# Fitting a minibinder to a Clostridium response regulator

This site poses a mixed chemical problem: exposed aromatic and aliphatic side chains lie among arginines and lysines, so a binder must cover a greasy patch while accommodating the charges around it. The target is a two-component transcriptional regulator from Clostridium, possibly just one domain of it, and the binder is a helical protein of 86 residues.

Target sequence: MVVERVDESIIEDEVWKYKNIKIDFSTYTFWVDDIGDELTHLNIELLKLFLSSKGKVLTREIIKERIWGEERLINDRNVDFQVWLLRKKLGLTKSELISIRSVGYKLNLRVQ

Starting binder: QSIISEEILYQVFDVYSELADEMSPRTLFKKLVELGMEKAEEYGLFEEYSEEEVRRELKEDIFEGMEDADEELYGDFEDFEELYNQ

Modelled complex:
Amino acid sequence: MVVERVDESIIEDEVWKYKNIKIDFSTYTFWVDDIGDELTHLNIELLKLFLSSKGKVLTREIIKERIWGEERLINDRNVDFQVWLLRKKLGLTKSELISIRSVGYKLNLRVQ
Amino acid sequence: QSIISEEILYQVFDVYSELADEMSPRTLFKKLVELGMEKAEEYGLFEEYSEEEVRRELKEDIFEGMEDADEELYGDFEDFEELYNQ
């Protein structure tokens, strides 16, 4: 019996997998240990920003600009809350979605 | 997985963002926990969970979020019990 979770030949580059996490960016859906739920647009955009940054530190200023654009009412605490929520939803550890004190955040996915 | 919904936490942390510079860590934390309890009642959480259960989960989630948001201010506390009990 062939038991496969998802055939990558069927799913285009809109699906992301890491350890026990799977995300379908086209449906805004995620699974942790096969328990599924939905992600908000902000969740998706924030994760995509970190993934595209390839482990570089993103300052809170850059995150604010890229996620909310021209908003002047967004403060650093809003960034911190969105990062915290993303970490909590996906079960990422602080050693994976890392806080750089007084600067910002970086995403450091473990090899495996 | 916390029993506290995202909707409740969004509302609590909106208040945190507005008040963080206006009161002591202990006063703000207590205020946010009580706000969370009010929202938990509005959202019907007490139909499935005890007040003690909800309050403990709120304390944990709120403390973690505040610590992440301002480690310099909240990082000296070992856990939410130290922050909550003065």
């Amino acid at each position: 019996m062939v038991v496969e979770r998802v055939d990558e030949s069927i799913i285009e580059d809109e699906v992301w997998k890491y350890k026990n996490i799977k995300i379908d960016f086209s449906t805004y859906t995620f699974w942790v240990d096969d328990i599924g739920d939905e992600l908000t647009h902000l969740n998706i955009e924030l994760l995509k920003l970190f993934l595209s940054s390839k482990g570089k530190v993103l300052t809170r200023e850059i995150i604010k600009e890229r996620i909310w654009g021209e908003e002047r009412l967004i403060n650093d605490r809003n960034v911190d809350f969105q990062v915290w929520l993303l970490r909590k939803k996906l079960g990422l550890t602080k050693s994976e979605l890392i806080s750089i004190r007084s600067v910002g955040y970086k995403l450091n996915l473990r090899v495996q | 997985q916390s029993i506290i919904s995202e909707e409740i936490l969004y509302q609590v942390f909106d208040v945190y963002s507005e008040l963080a510079d206006e009161m002591s860590p202990r006063t703000l934390f207590k205020k946010l926990v009580e706000l969370g309890m009010e929202k938990a009642e509005e959202y019907g959480l007490f139909e499935e969970y005890s007040e003690e259960e909800v309050r403990r989960e709120l304390k944990e989630d709120i403390f973690e979020g505040m610590e992440d948001a301002d480690e310099e201010l909240y990082g000296d506390f070992e856990d939410f019990e130290e922050l909550y009990n003065q």

Initially, the binder's helix 1 lies against target F81, W84 and L85 and reaches R77. Helix 3 also covers W84 and offers acidic side chains to target R87, K88, K94 and R101. All structures here are computed, as is every verdict on whether binding rises, falls or holds; nothing was measured. Mutations are always in the binder, and each mutant is built on and compared with the best design so far.

## Mutant 1

E6→F + L9→R + S17→N gives a predicted loss. Binder E6 had paired with target K89, and L9 had rested on target F81 and W84. Removing a salt bridge and pushing a charge against aromatic rings could both hurt, but the mutant has no reliable pose to inspect.

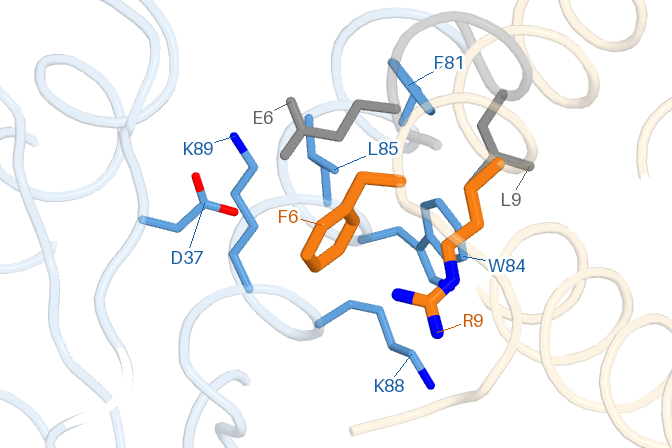
E6→F + L9→R near target F81, W84, L85 and K89, with old side chains gray, new ones orange and target residues blue. Only one of the repeated predictions is pictured each time, with dashes for its possible hydrogen bonds; the discussion ignores those that don't recur across predictions.

## Mutant 2

S2→G + F13→L + S17→T is also a predicted loss, with its placement uncertain. Both serines only grazed the target, whereas F13 lay against target F81 and W84. I suspect leucine covers those rings less well.

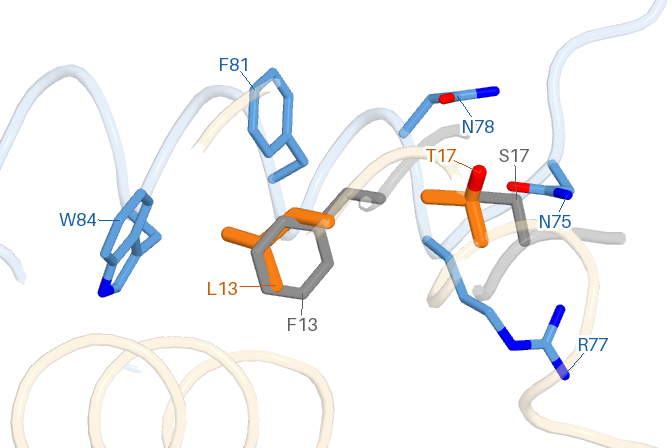
S17→T + F13→L beside target R77, N78, F81 and W84.

## Mutant 3

For Y16→S + A69→Y + E72→K, the prediction is a loss. The original residues touched target R77, D80 and R101, respectively. No trustworthy pose emerges, though a lysine facing R101 would turn a salt bridge into repulsion.

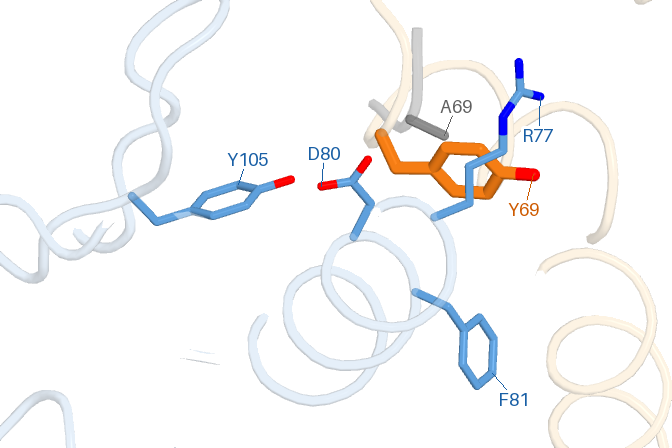
A69→Y among target R77, D80, F81 and Y105.

## Mutant 4

S17→N + E64→D + E72→N leaves predicted binding about unchanged, and nothing is kept. It shortens the binder side chain lying on target W84 and removes the acid paired with target R101. That salt bridge may be dispensable, although the pose is too uncertain to say.

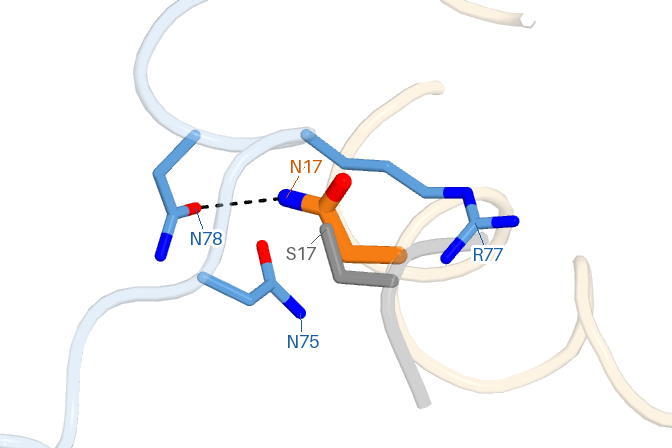
S17→N next to target N75, R77 and N78.

## Mutant 5

S17→Y + G65→M + E72→N + L73→Y brings a predicted gain and becomes the best design so far. Y17 lies against target N75 and R77, which serine hardly reached. M65 covers target F81 and W84, where glycine offered almost nothing. N72 gives up the R101 salt bridge, and Y73 finds no stable partner. Binder F13 also gains contact with target R77 and N78. Better filling at 17 and 65 is the likeliest explanation, though neither is tested alone.

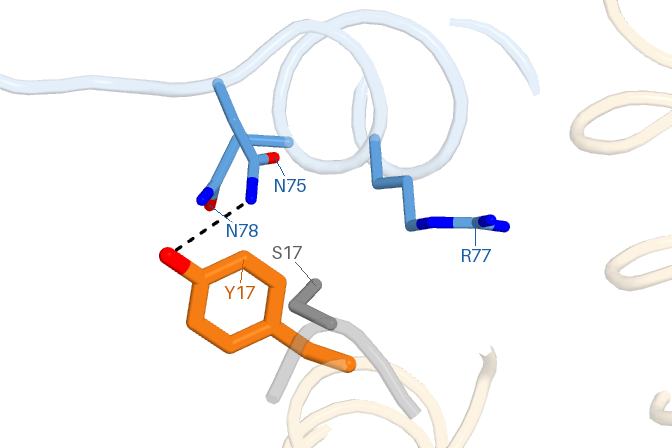
S17→Y facing target N75, R77 and N78.

## Mutant 6

With L9→K + M65→K + E71→L comes a large predicted loss, and no dependable pose. L9 and M65 both covered target W84, and burying lysine charges there is probably costly. Leucine also cannot reproduce the hydrogen bond from E71 to target S99.

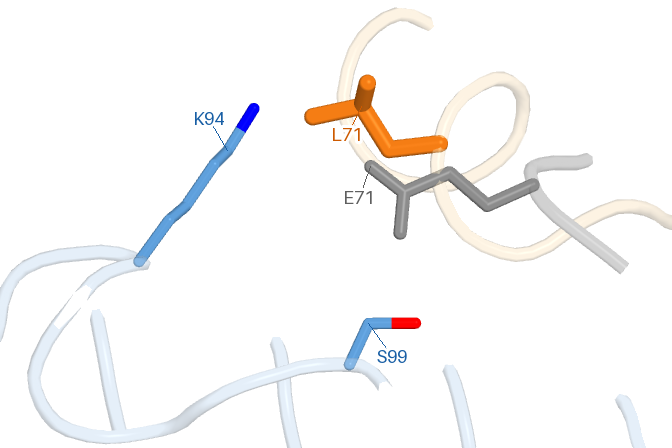
E71→L near target K94 and S99.

## Mutant 7

Y16→F + E71→Q + G75→Q produces a predicted loss. Without its hydroxyl, residue 16 loses both its hydrogen bond and its packing with target R77. Q71 loses the bonds to target S99 and R101, and Q75 merely brushes R101. The salt bridge from binder D21 to R77 goes too, suggesting that both helices loosen.

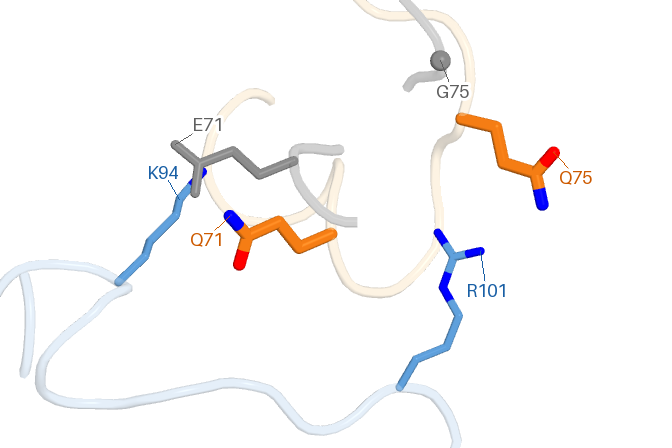
E71→Q + G75→Q near target K94 and R101, with the old binder laid onto the new pose.

## Mutant 8

S2→Q + E64→W + M65→V + D76→W comes out as a predicted loss. Binder S2 had hydrogen-bonded to target K88, while E64 and M65 lay on target W84. A bulky tryptophan beside a short, branched valine may fit that ring poorly, but the pose is unresolved.

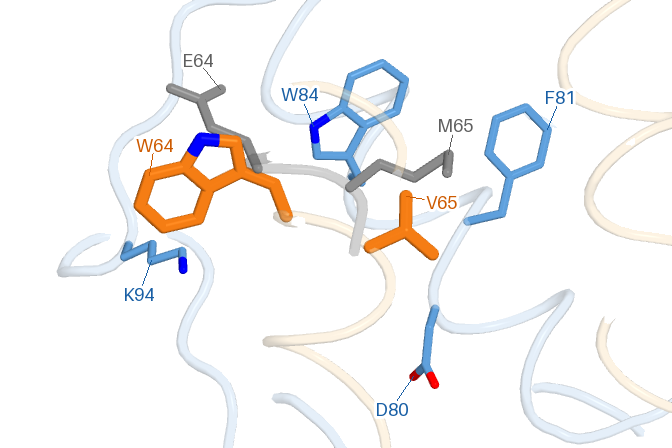
M65→V + E64→W by target D80, F81, W84 and K94.

## Mutant 9

E18→D + E64→D + F80→L yields a predicted gain and is carried forward. The binder shifts: D18 forms a salt bridge with target R77 where glutamate had no steady contact, and D64 hydrogen-bonds to target W84 instead of simply resting on it. Binder L80 stays off the interface. The shorter acids seem to suit this pose, although E64→D brought no gain in the company it had in mutant 4.

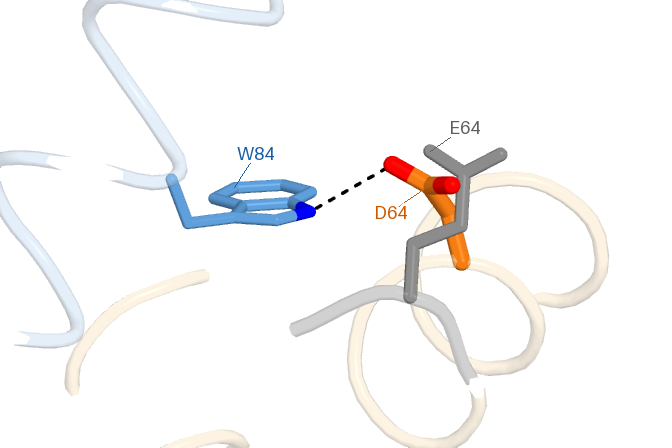
E64→D beside target W84.

## Mutant 10

A predicted loss follows from D18→E + D68→E + Y73→F. The pose moves, and E18 scarcely reaches target R77. E68 keeps the salt bridge to target R87 but loses target K94 and W84, while F73 loses a faint contact with target R101. Acids of equal charge but different reach may not be interchangeable here.

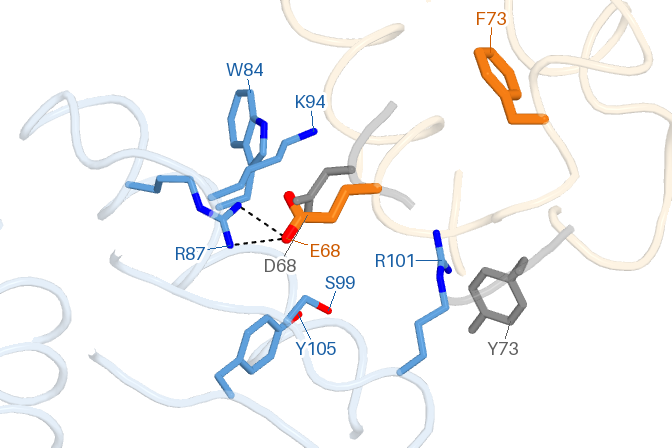
D68→E + Y73→F near target W84, R87, K94 and R101.

## Mutant 11

K59→R + E82→G + Y84→M scores a predicted gain, and all three are retained. None of these binder positions, in helices 3 and 4, steadily touches the target before or after. The contacts do not explain the result.

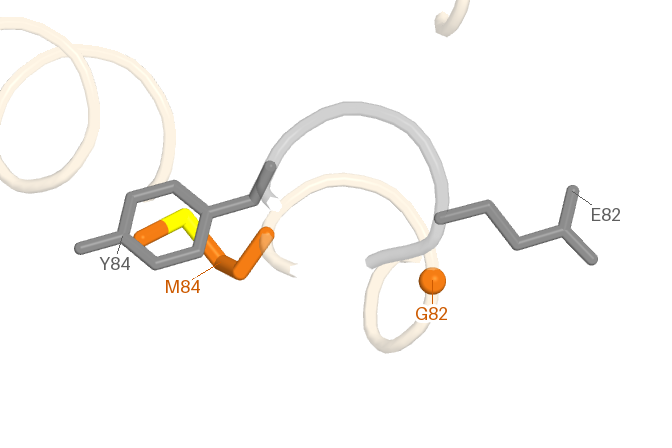
Y84→M + E82→G in the binder, with no target residue close enough to draw.

## Mutant 12

D14→M + Y17→S + M65→I registers a predicted loss. M14 trades a salt bridge and backbone hydrogen bond with target R77 for packing on target N78. S17 still touches R77 and I65 still touches target W84, but perhaps less snugly. Binder D18 also loses R77, and D61 slips off W84.

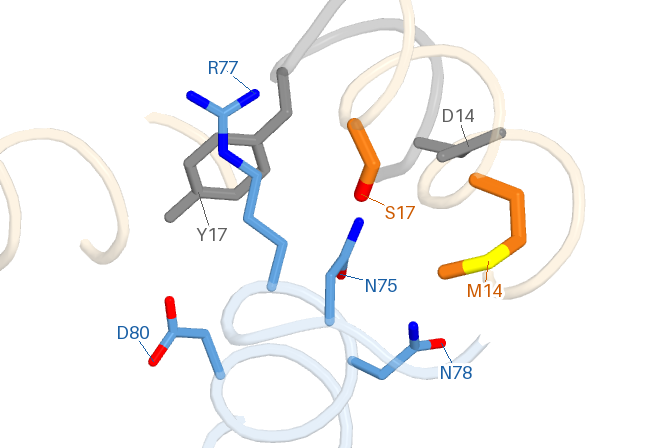
Y17→S + D14→M around target N75, R77, N78 and D80.

## Mutant 13

E6→S + D14→A + E71→S causes a large predicted loss. S6 keeps target L85 but loses target F81, A14 lets go of target R77, and S71 retains its backbone bond to target R101 without the K94 salt bridge. Binder D18 loses R77 as well. Trimming these acids plausibly weakens attraction to a basic surface while adding no packing in return.

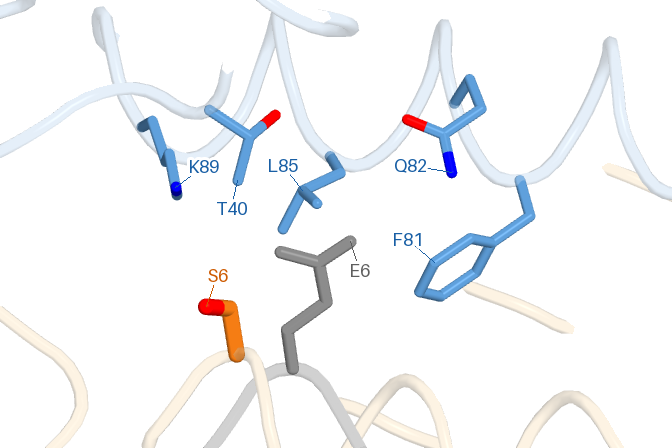
E6→S near target F81, Q82, L85 and K89.

## Mutant 14

The predicted loss for E6→L + F13→Q + N72→S is large, and the binder cannot be placed reliably. E6 had touched target F81 and L85, and F13 target R77, D80 and F81. N72 had by now come to hydrogen-bond with target S99, Y105 and the S102 backbone. Glutamine is probably a poor substitute for the ring, and serine may be too short for that network.

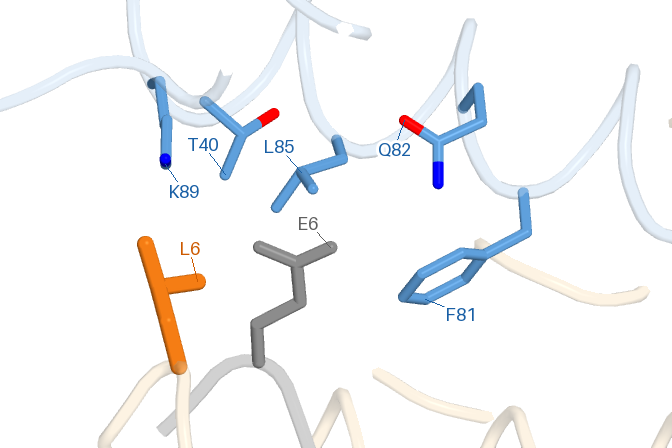
E6→L by target F81, Q82, L85 and K89.

## Mutant 15

D14→M + D18→E + R55→K delivers a predicted gain and takes over as the best design so far. M14 lies along target R77 and N78, E18 loses its hold on R77, and K55 remains away from the target. Binder F13 moves off R77 and onto target W84. Packing apparently can replace the salt bridges to R77. D14→M also featured in mutant 12, so that loss may owe more to the mutations at 17 and 65.

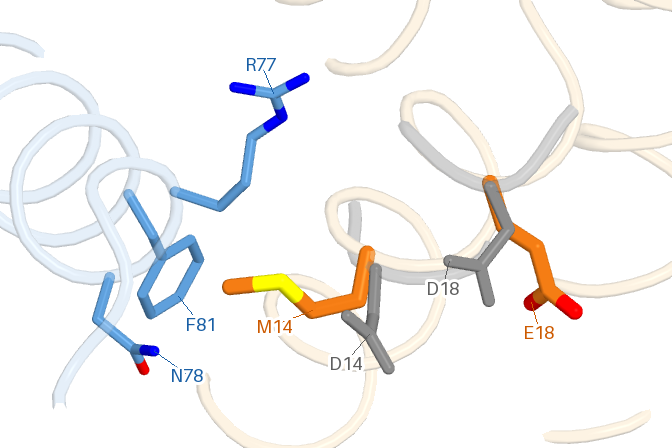
D14→M + D18→E near target R77, N78 and F81.

## Mutant 16

L9→M + Y10→L + M14→L + Y74→F leads to a large predicted loss. M9 preserves contact with target F81 and W84, and position 74 still only skims target R101. However, L10 cannot make the tyrosine's hydrogen bond to target N78, L14 hardly reaches target R77, and binder F13 leaves W84. Hydrophobicity alone seems insufficient along helix 1.

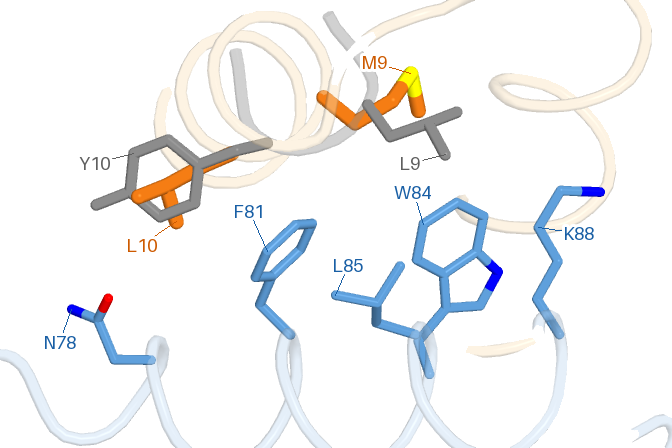
L9→M + Y10→L against target N78, F81, W84 and L85.

## Mutant 17

E71→D + Y73→H + G75→L ends in a large predicted loss. D71 no longer lies on target K94 and S99. Y73 had settled against target R60 and D80, hydrogen-bonding to both, whereas H73 only grazes target R101; L75 makes no lasting contact. Binder N72 also loses target S102 and Y105, suggesting that this end of helix 3 holds as a unit.

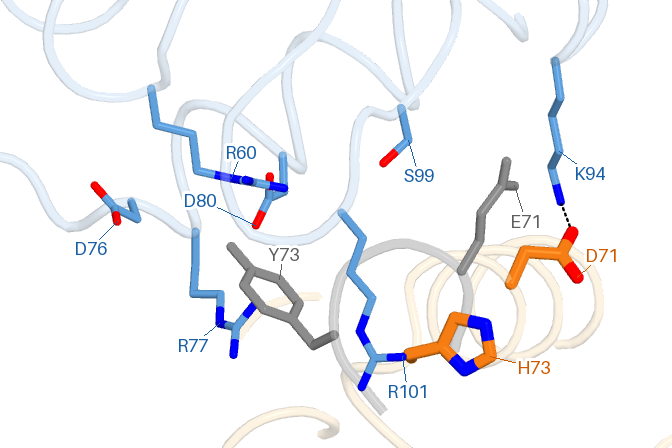
Y73→H + E71→D among target R60, D80, K94, S99 and R101.

## What the target asks of a binder

The best design overall is mutant 15, which inherits from mutants 5, 9 and 11, with position 18 back to glutamate. It shows a large predicted gain over the start and a confidently modelled interface.

Final binder: QSIISEEILYQVFMVYYELADEMSPRTLFKKLVELGMEKAEEYGLFEEYSEEEVKRELREDIFDMMEDADENYYGDFEDLEGLMNQ

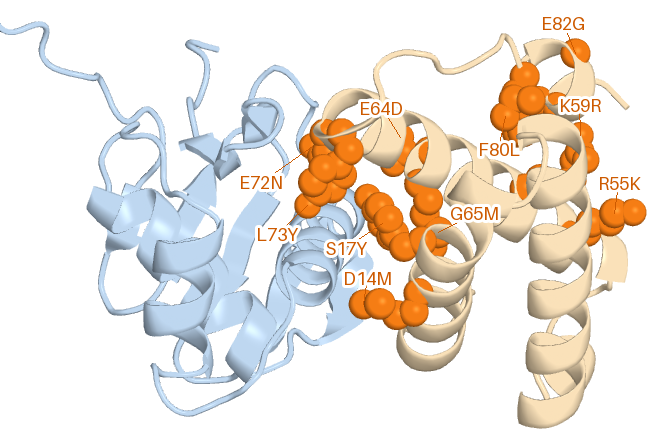
The final complex, with the target pale blue, the binder pale orange and side chains that differ from the start as orange spheres.

Since mutations always came in groups, individual preferences are inferences. The predictions favor a hydrophobic cover for target F81 and W84, made by binder L9, Y10, F13 and M65, with Y10 also hydrogen-bonding to target N78. Beside it, long or aromatic side chains, binder M14 and Y17, suit the flank of target R77.

Around that core they favor acids: binder E6 for target K89, D61 for K88, E67 for K94 and D68 for R87, with D64 hydrogen-bonding to target W84. The end of helix 3 calls for reach and polar precision, with binder E71 along target K94 and S99, N72 bonded to target S99, S102 and Y105, and Y73 spanning target R60 and D80.

The predictions argue against positive charges at binder 9 and 65, replacing the rings at 10, 13, 17 and 73, and shortening the side chains at 71 and 72.